Engineer: A leucine on a target loop sits against the antibody's heavy chain, with small hydrophobic residues and a tryptophan elsewhere in the site. The target is a STAS domain-containing protein from Oxalobacteraceae, and the binder is an Fv, numbered sequentially along each chain.

Target sequence: MTMAIQDGTLACAGALTVEEAETLLQMIQTDGVVAVDLAGCEQVHAACLQVLMAARLPIAGWPLNNELARWLRAALHFQGA

Starting design: VH: QVQLQESGPGLVKPSETLSLTCTVSGFAVAFSQWHWVRQAPGKGLEWLGVISFGGDTLYNTPFTSRLTISVDTSKNQFSLKLSSVTAADTAVYYCARDFFQALDHWGQGTLVTVSS VL: EIVLTQSPDFQSVTPKEKVTITCRASQSIDNYLHWYQQKPDQSPKLLIKHTSTLESGIPSRFSGSGSGTDFTLTINSLEAEDAATYYCQQEDEGRITFGQGTKLEIK

Modelled complex:
């Protein structure tokens, strides 16, 4: 399971591939989703990143992989509190 | 609703391996990041390390050679092994969930005593 | 890496008084500074996240502020139940450090 919603937060785990982009968009658009947690992510495809950038939701967590985390923070920093 | 519970032996002999498990309920361990923190009697909090779903880990520098943190998503658990223990490793061990870069849920803690 | 130094180590205080605890970082950090309360024989409890955001269920007498290297936790009208040890915590690229703790006792 690579995505789940709990308490208004969409949590993502593993690889967000091009194949997950449509599902990510659908889940982000679910009523009550107000944040995204990327802490469990190992990889994020550009298509998923574009979905996240368009959503403009706060990011509740960042991956432990420093290179990936820095890339995500650079692209999504406008969405953090 | 999110609950964490540490389990494992409370007494470990010097030079042996300390092994603890944190059982998570109300939240899938595959998500977020999971920490181990310890507190020696009368002392402050000491961070040990963190694990994410993919098995990526970071360990506090003094523990790099002795510490292993692992996750078992089928049991919704994550675990700690600390090898070659001494009396200095006597502490209460806590597991905790990382959420919004803070540790928002903690286990009750379990005392592990290292003694002959 | 980043060392957090709290002041004071210990303070005996009278109920209803204002208490300020400081946390100083060895180098500039962003607003990812958090505060925890730990009562005797209990687990730490998150009070404030991201410098100033009160965690749900925490009384409004608690507040946090600061930036750069200097951060404070304030209790505006101390209550007896606030007797505890308080820790600050930061995260830098996944790595956590805690301050050494500040113990508050009620006179």
């Amino acid at each position: 399971m690579t995505m789940a919603i709990q308490d208004g937060t969409l949590a993502c785990a593993g690889a967000l591939t091009v194949e997950e982009a449509e599902t990510l968009l659908q889940m982000i658009q679910t009523d009550g989703v107000v944040a995204v947690d990327l802490a469990g992510c190992e990889q994020v495809h550009a298509a998923c990143l574009q979905v996240l950038m368009a959503a403009r939701l706060p990011i509740a967590g960042w991956p432990l992989n420093n290179e990936l985390a820095r890339w995500l923070r650079a692209a999504l920093h406008f969405q953090g509190a | 609703q999110v609950q964490l519970q540490e389990s494992g032996p409370g007494l470990v002999k010097p030079s042996e391996t300390l092994s603890l498990t944190c059982t998570v309920s109300g939240f899938a361990v595959a998500f977020s990041q999971w920490h181990w923190v310890r507190q020696a009697p009368g002392k402050g909090l000491e961070w040990l390390g963190v694990i994410s779903f993919g098995g990526d880990t970071l360990y506090n520098t003094p523990f790099t050679s002795r510490l292993t943190i692992s996750v078992d998503t089928s049991k919704n658990q994550f675990s700690l092994k600390l090898s070659s223990v001494t009396a200095a490793d006597t502490a209460v061990y806590y597991c905790a969930r990382d959420f919004f870069q803070a540790l928002d849920h903690w286990g009750q803690g379990t005392l592990v005593t290292v003694s002959s | 890496e980043i060392v957090l130094t709290q002041s004071p180590d210990f303070q005996s205080v009278t109920p209803k008084e204002k208490v300020t605890i400081t946390c100083r970082a060895s180098q500039s950090i962003d607003n990812y500074l958090h505060w925890y309360q730990q009562k005797p024989d209990q687990s730490p409890k998150l009070l404030i996240k991201h410098t100033s955001t009160l965690e749900s269920g925490i009384p409004s007498r608690f507040s946090g502020s600061g930036s750069g290297t200097d951060f404070t936790l304030t209790i505006n009208s101390l209550e007896a139940e606030d007797a505890a040890t308080y820790y600050c915590q930061q995260e830098d690229e996944g790595r956590i450090t805690f301050g050494q703790g500040t113990k508050l006792e009620i006179k």

Analyst: Every structure and binding outcome here is a prediction from a modelled interface, not a measurement. That leucine is target L64, met by heavy-chain Q33, V50, S52, D56 and L58. Heavy-chain F31 covers target M1 to A4 and A11 to A13, while heavy-chain F100 rests on target A60 and shares a backbone hydrogen bond with it. Light-chain E93 forms a salt bridge with target R70.

Engineer: With that as the baseline, what does heavy-chain G54N+F100M do?

Analyst: The modelled interface deteriorates. In the baseline, the backbone of G54 in CDR-H2 hydrogen-bonds to target E42, and F100 in CDR-H3 holds target A60. The new design has no reliable placement, so I cannot describe its contacts or separate the replacements.

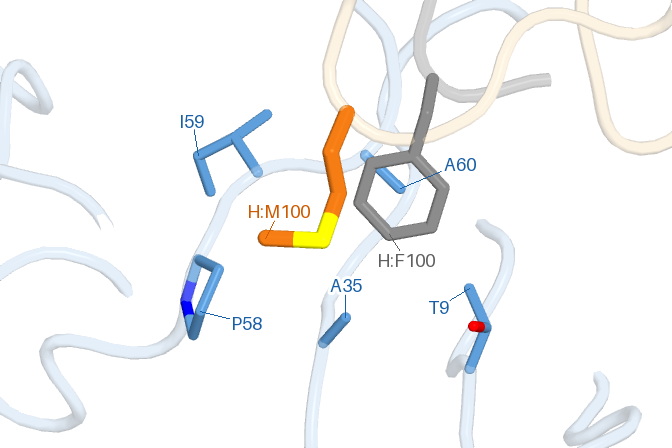
Heavy-chain F100M is shown near target A35, P58, I59 and A60, with the old side chain gray, the new one orange and target residues blue. Dashes in these pictures mark polar contacts in a single prediction; some don't hold up in repeat predictions, and the text doesn't count them.

Engineer: And heavy-chain F53M+F100I?

Analyst: Here too the modelled interface deteriorates. Aliphatic side chains replace the ring of F53, which lies on target A13 and G14, and that of F100 on target A60. Losing flat packing surface may matter, but the resulting pose is too uncertain to tell.

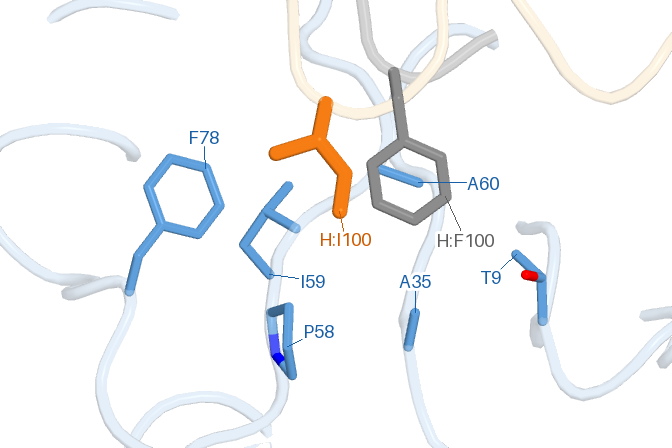
Heavy-chain F100I is shown with target A35, P58, I59, A60 and F78.

Engineer: What about heavy-chain S52N?

Analyst: It makes the modelled interface deteriorate. This small CDR-H2 serine fits against target L64, and asparagine's larger amide may crowd that spot. That is an inference, as no dependable pose emerges.

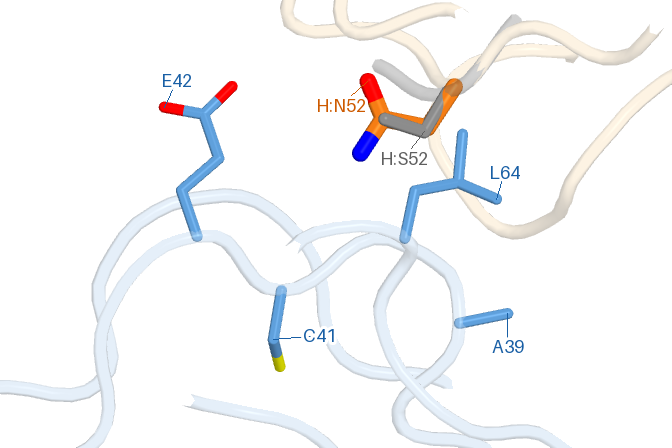
Heavy-chain S52N appears beside target A39, E42 and L64.

Engineer: How does heavy-chain F100M fare alone?

Analyst: The modelled interface deteriorates, and the binder's position becomes uncertain. This replacement is therefore harmful even without G54N. Methionine is hydrophobic, but its flexible chain probably substitutes poorly for a rigid ring against target A60.

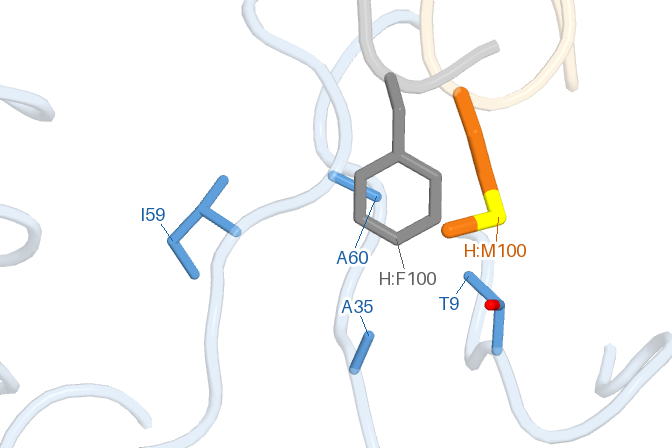
Heavy-chain F100M is drawn with target T9, A35, I59 and A60.

Engineer: What happens with heavy-chain Q33W+F99Y?

Analyst: The modelled interface deteriorates, so the start remains the baseline. Q33 in CDR-H1 hydrogen-bonds to the backbone of target A39 and W62, and F99 in CDR-H3 leans on target T9. Tryptophan adds considerable bulk and tyrosine a hydroxyl, but without a trustworthy pose neither can be singled out.

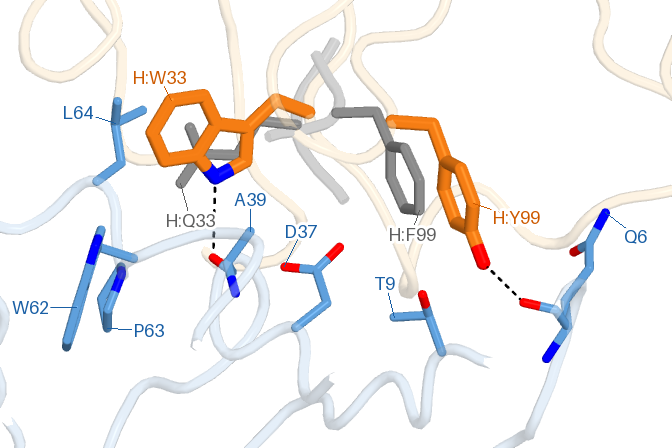
Heavy-chain Q33W+F99Y is shown among target T9, A39, W62 and L64.

Engineer: And heavy-chain A30I?

Analyst: The modelled interface improves greatly, and this becomes the baseline. The alanine in CDR-H1 only grazes target A13, whereas isoleucine packs against target T2 and A13. A larger nonpolar side chain plausibly fills space beside the patch that heavy-chain F31 covers.

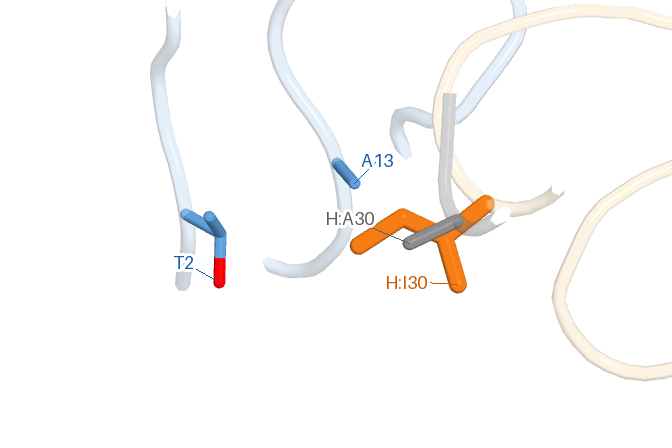
Heavy-chain A30I appears with target T2 and A13.

Engineer: What does light-chain E93T do?

Analyst: The modelled interface is essentially unchanged, and the baseline keeps E93. This CDR-L3 glutamate's salt bridge to target R70 gives way to a faint threonine contact with target N66. The bridge seems to contribute little, perhaps because water competes for both charges.

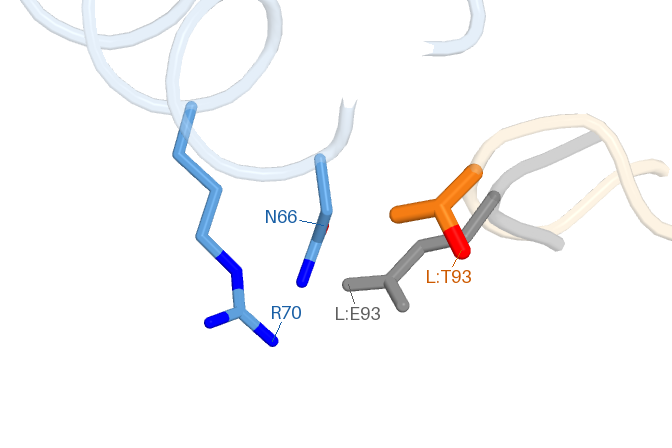
Light-chain E93T is shown beside target N66 and R70.

Engineer: How about heavy-chain F99W?

Analyst: With that replacement the modelled interface deteriorates. Both rings lie against target T9 and A60, but contacts shift elsewhere. Heavy-chain S32 gains a backbone hydrogen bond to target D37, and light-chain E91 a salt bridge to target R73. Meanwhile heavy-chain I30 loses target A13, and heavy-chain F31 loses target M3 and C12. The bigger ring may displace CDR-H1 packing that is worth more than the new polar contacts.

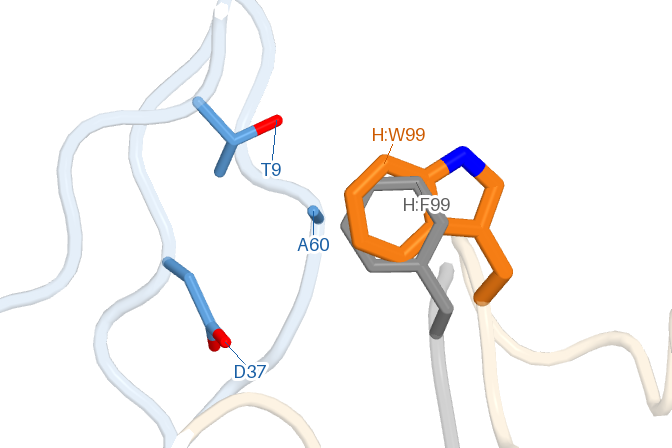
Heavy-chain F99W is drawn with target T9, D37 and A60.

Engineer: What comes of heavy-chain Q33T + light-chain Y32N?

Analyst: The modelled interface improves, and both replacements enter the baseline. Heavy-chain T33 still meets target L64 but gives up glutamine's packing on target A39 and hydrogen bond to target W62. In CDR-L1, Y32 only brushes target R73, and N32 makes no lasting contact. Both side chains shrink, but these contacts neither explain the gain nor show which is responsible.

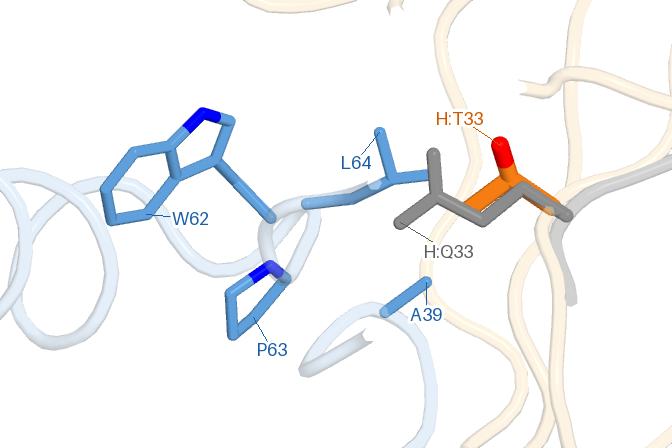
Heavy-chain Q33T appears near target A39, W62 and L64.

Engineer: And heavy-chain G54H+F99L?

Analyst: The modelled interface deteriorates sharply. In the baseline, G54 lightly touches target E42 and F99 rests on target A60, while the new design has no credible pose. Histidine may restrict a loop that needs glycine's flexibility, or leucine may be a poor substitute for the ring.

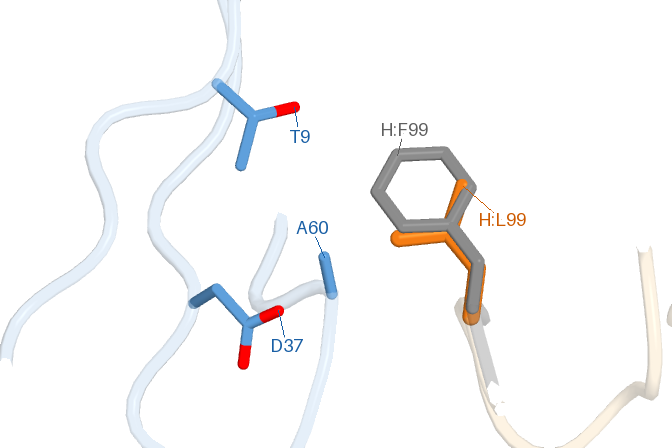
Heavy-chain F99L is shown with target T9, D37 and A60.

Engineer: What about heavy-chain Q101V + light-chain N31H?

Analyst: Again the modelled interface deteriorates greatly. Q101 in CDR-H3 merely skims target I59, A60 and W62, and N31 in CDR-L1 has no stable target contact. The new design cannot be placed reliably, and such slight original contacts do not explain so large a loss.

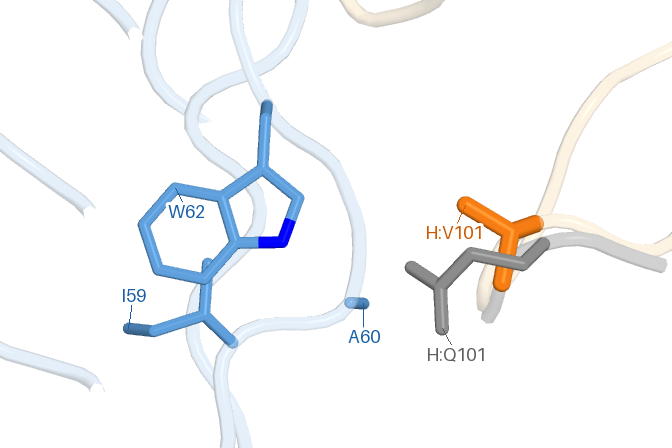
Heavy-chain Q101V is drawn beside target I59, A60 and W62.

Engineer: How does heavy-chain F99W+Q101R fare?

Analyst: The modelled interface deteriorates severely, leaving the baseline as it is. The ring at position 99 moves from target A60 to T9, and R101 brings a positive charge close to target R73. Heavy-chain F53 gains contact with target G14, which does not compensate. Charge repulsion is plausible, but F99W is unfavorable alone on an earlier baseline, so arginine cannot take all the blame.

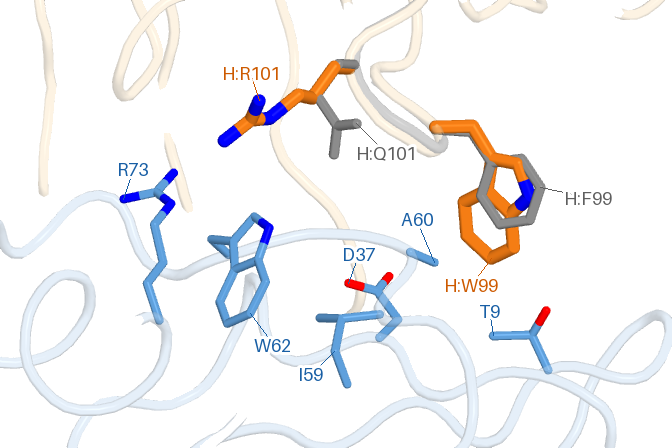
Heavy-chain F99W+Q101R appears among target T9, A60, W62 and R73.

Engineer: What does heavy-chain D98L do?

Analyst: The modelled interface improves, and L98 joins the baseline. Neither residue at this CDR-H3 position holds a steady target contact, and heavy-chain F27 even loses its packing on target Q6. The contacts do not account for the gain, though exchanging a charge for a hydrophobic side chain might help the loop settle.

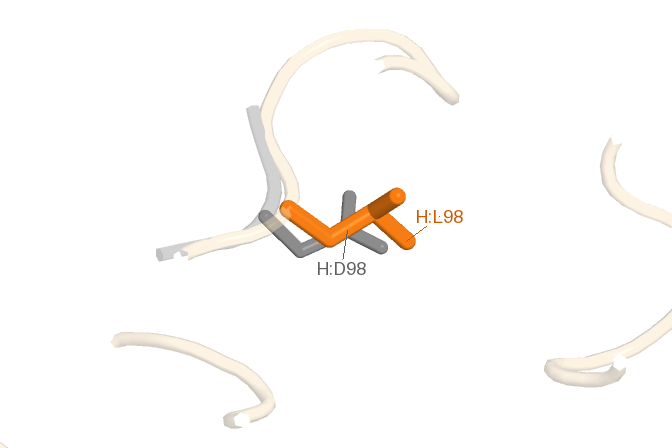
Heavy-chain D98L is shown with no target residue near enough to draw.

Engineer: And heavy-chain F100L?

Analyst: The modelled interface deteriorates by a wide margin. In this baseline, F100 spans target A35, P58, I59 and A60. Leucine keeps the backbone hydrogen bond and packing with A60 but loses the rest, suggesting that the ring's breadth matters. Restored contacts from heavy-chain F27 to target Q6 and heavy-chain G54 to target E42 do not make up for it.

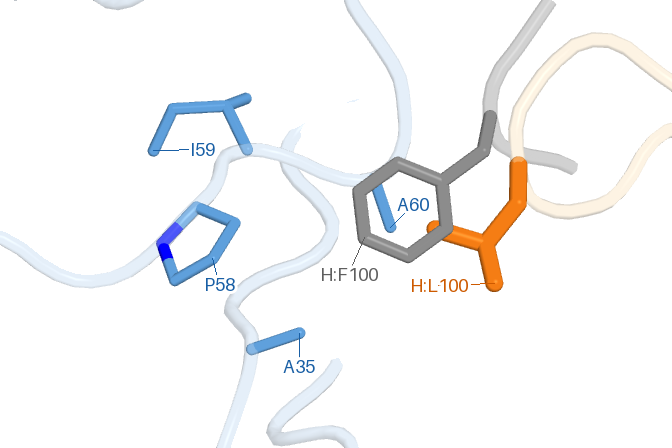
Heavy-chain F100L is drawn with target A35, P58, I59 and A60.

Engineer: What happens with heavy-chain F53G+F99H?

Analyst: The modelled interface improves, and the baseline takes both. Glycine gives up F53's contact with target A13, while histidine lies against target T9 where F99 meets target A60. Heavy-chain F27 also regains target Q6. A compact polar ring may suit the threonine's surroundings, or glycine may relax CDR-H2, but no design separates those possibilities.

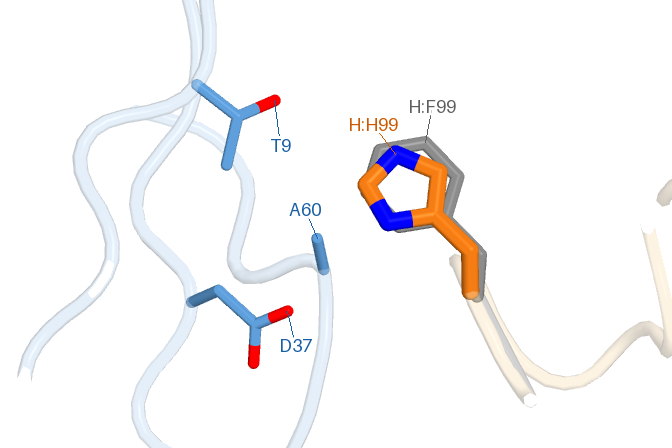
Heavy-chain F99H appears beside target T9, D37 and A60.

Engineer: How about heavy-chain V50Y + light-chain G94M?

Analyst: That pair makes the modelled interface deteriorate greatly. Heavy-chain Y50 still contacts target L64, as valine does, but heavy-chain T33 and S52 lose it. In CDR-L3, G94 grazes target L64, and M94 only brushes that residue and target W62. Light-chain H50 gains contact with target A81. The added bulk probably disrupts the close fit around L64, though either replacement could be the cause.

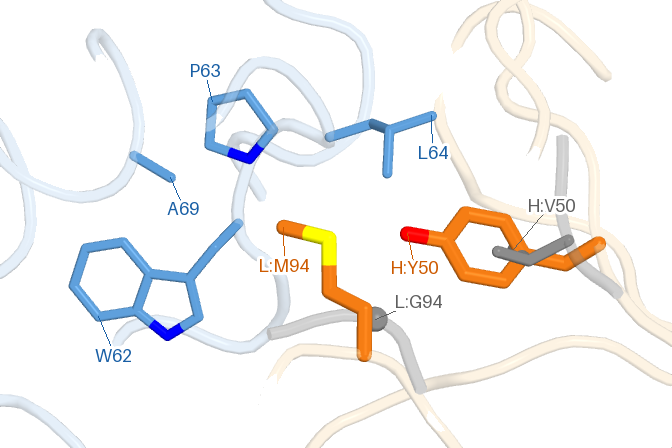
Light-chain G94M and heavy-chain V50Y are shown with target W62, P63, L64 and A69.

Engineer: And heavy-chain T57W + light-chain E93Q?

Analyst: The modelled interface stays about level, so neither is carried forward. Heavy-chain position 57 in CDR-H2 hardly reaches target L64 with either side chain. Light-chain Q93 trades the salt bridge to target R70 for glancing contacts with target N66 and R73, again suggesting that the bridge is dispensable.

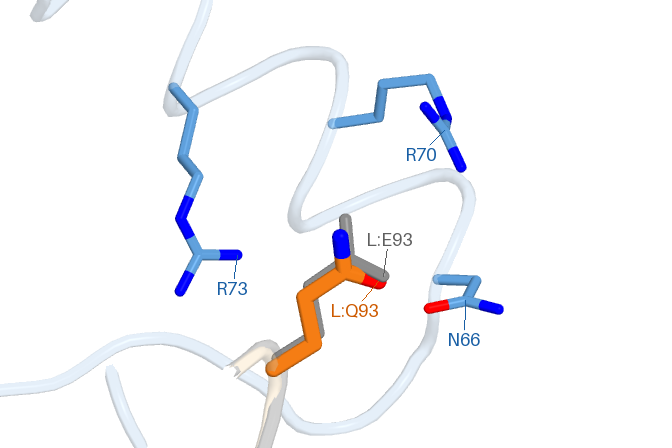
Light-chain E93Q is drawn near target N66, R70 and R73.

Engineer: What does heavy-chain I30P do?

Analyst: It leaves the modelled interface much the same, and I30 stays. Isoleucine's packing on target A13 becomes a light proline touch on target A13 and G40, while heavy-chain F31 picks up target M1. That contact, or proline's stiffening of the loop, may offset the lost packing.

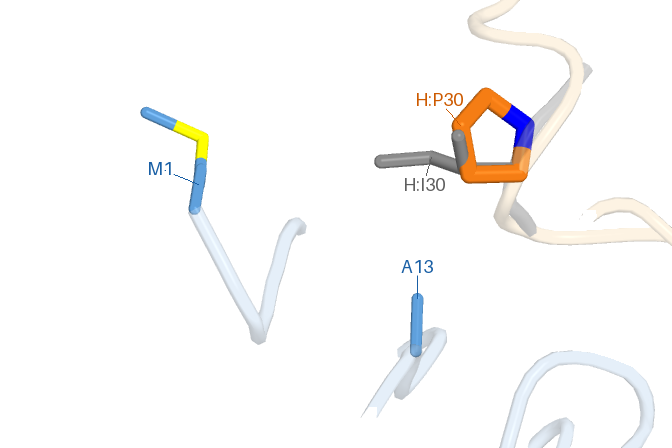
Heavy-chain I30P appears with target M1 and A13.

Engineer: Which design is best overall?

Analyst: It carries heavy-chain A30I+Q33T+F53G+D98L+F99H and light-chain Y32N. Its modelled interface improves greatly over the start and is predicted with confidence.

Final design: VH: QVQLQESGPGLVKPSETLSLTCTVSGFAVIFSTWHWVRQAPGKGLEWLGVISGGGDTLYNTPFTSRLTISVDTSKNQFSLKLSSVTAADTAVYYCARLHFQALDHWGQGTLVTVSS VL: EIVLTQSPDFQSVTPKEKVTITCRASQSIDNNLHWYQQKPDQSPKLLIKHTSTLESGIPSRFSGSGSGTDFTLTINSLEAEDAATYYCQQEDEGRITFGQGTKLEIK

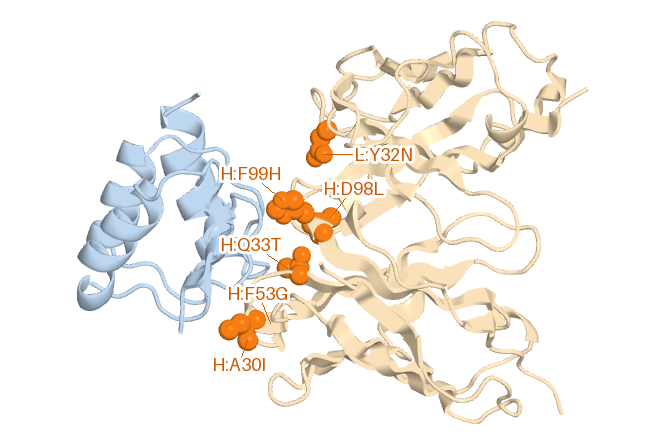
The whole final complex is shown with the target pale blue, the binder pale orange and side chains that differ from the start as orange spheres.

Engineer: What does this target want from a binder?

Analyst: The predictions favor an interface carried by heavy-chain packing. Heavy-chain position 100 calls for phenylalanine, covering target A35 and P58 to A60 while its backbone pairs with A60. Methionine and leucine each fall short there. Heavy-chain F31 covers the target's N-terminal strands, although no design tests its replacement, and beside it position 30 does better with isoleucine or proline than with alanine. Heavy-chain G26 and F27 meet target Q6.

Around target L64, the predictions favor compact side chains, as in heavy-chain T33, V50, S52 and D56. They also favor leucine over aspartate at heavy-chain 98, and histidine at heavy-chain 99 against target T9, at least together with G53. The light-chain salt bridge to target R70 appears optional. The things to avoid are added bulk crowding target L64, tryptophan at heavy-chain 99, loss of the ring at heavy-chain 100 and, more tentatively, a positive charge beside target R73.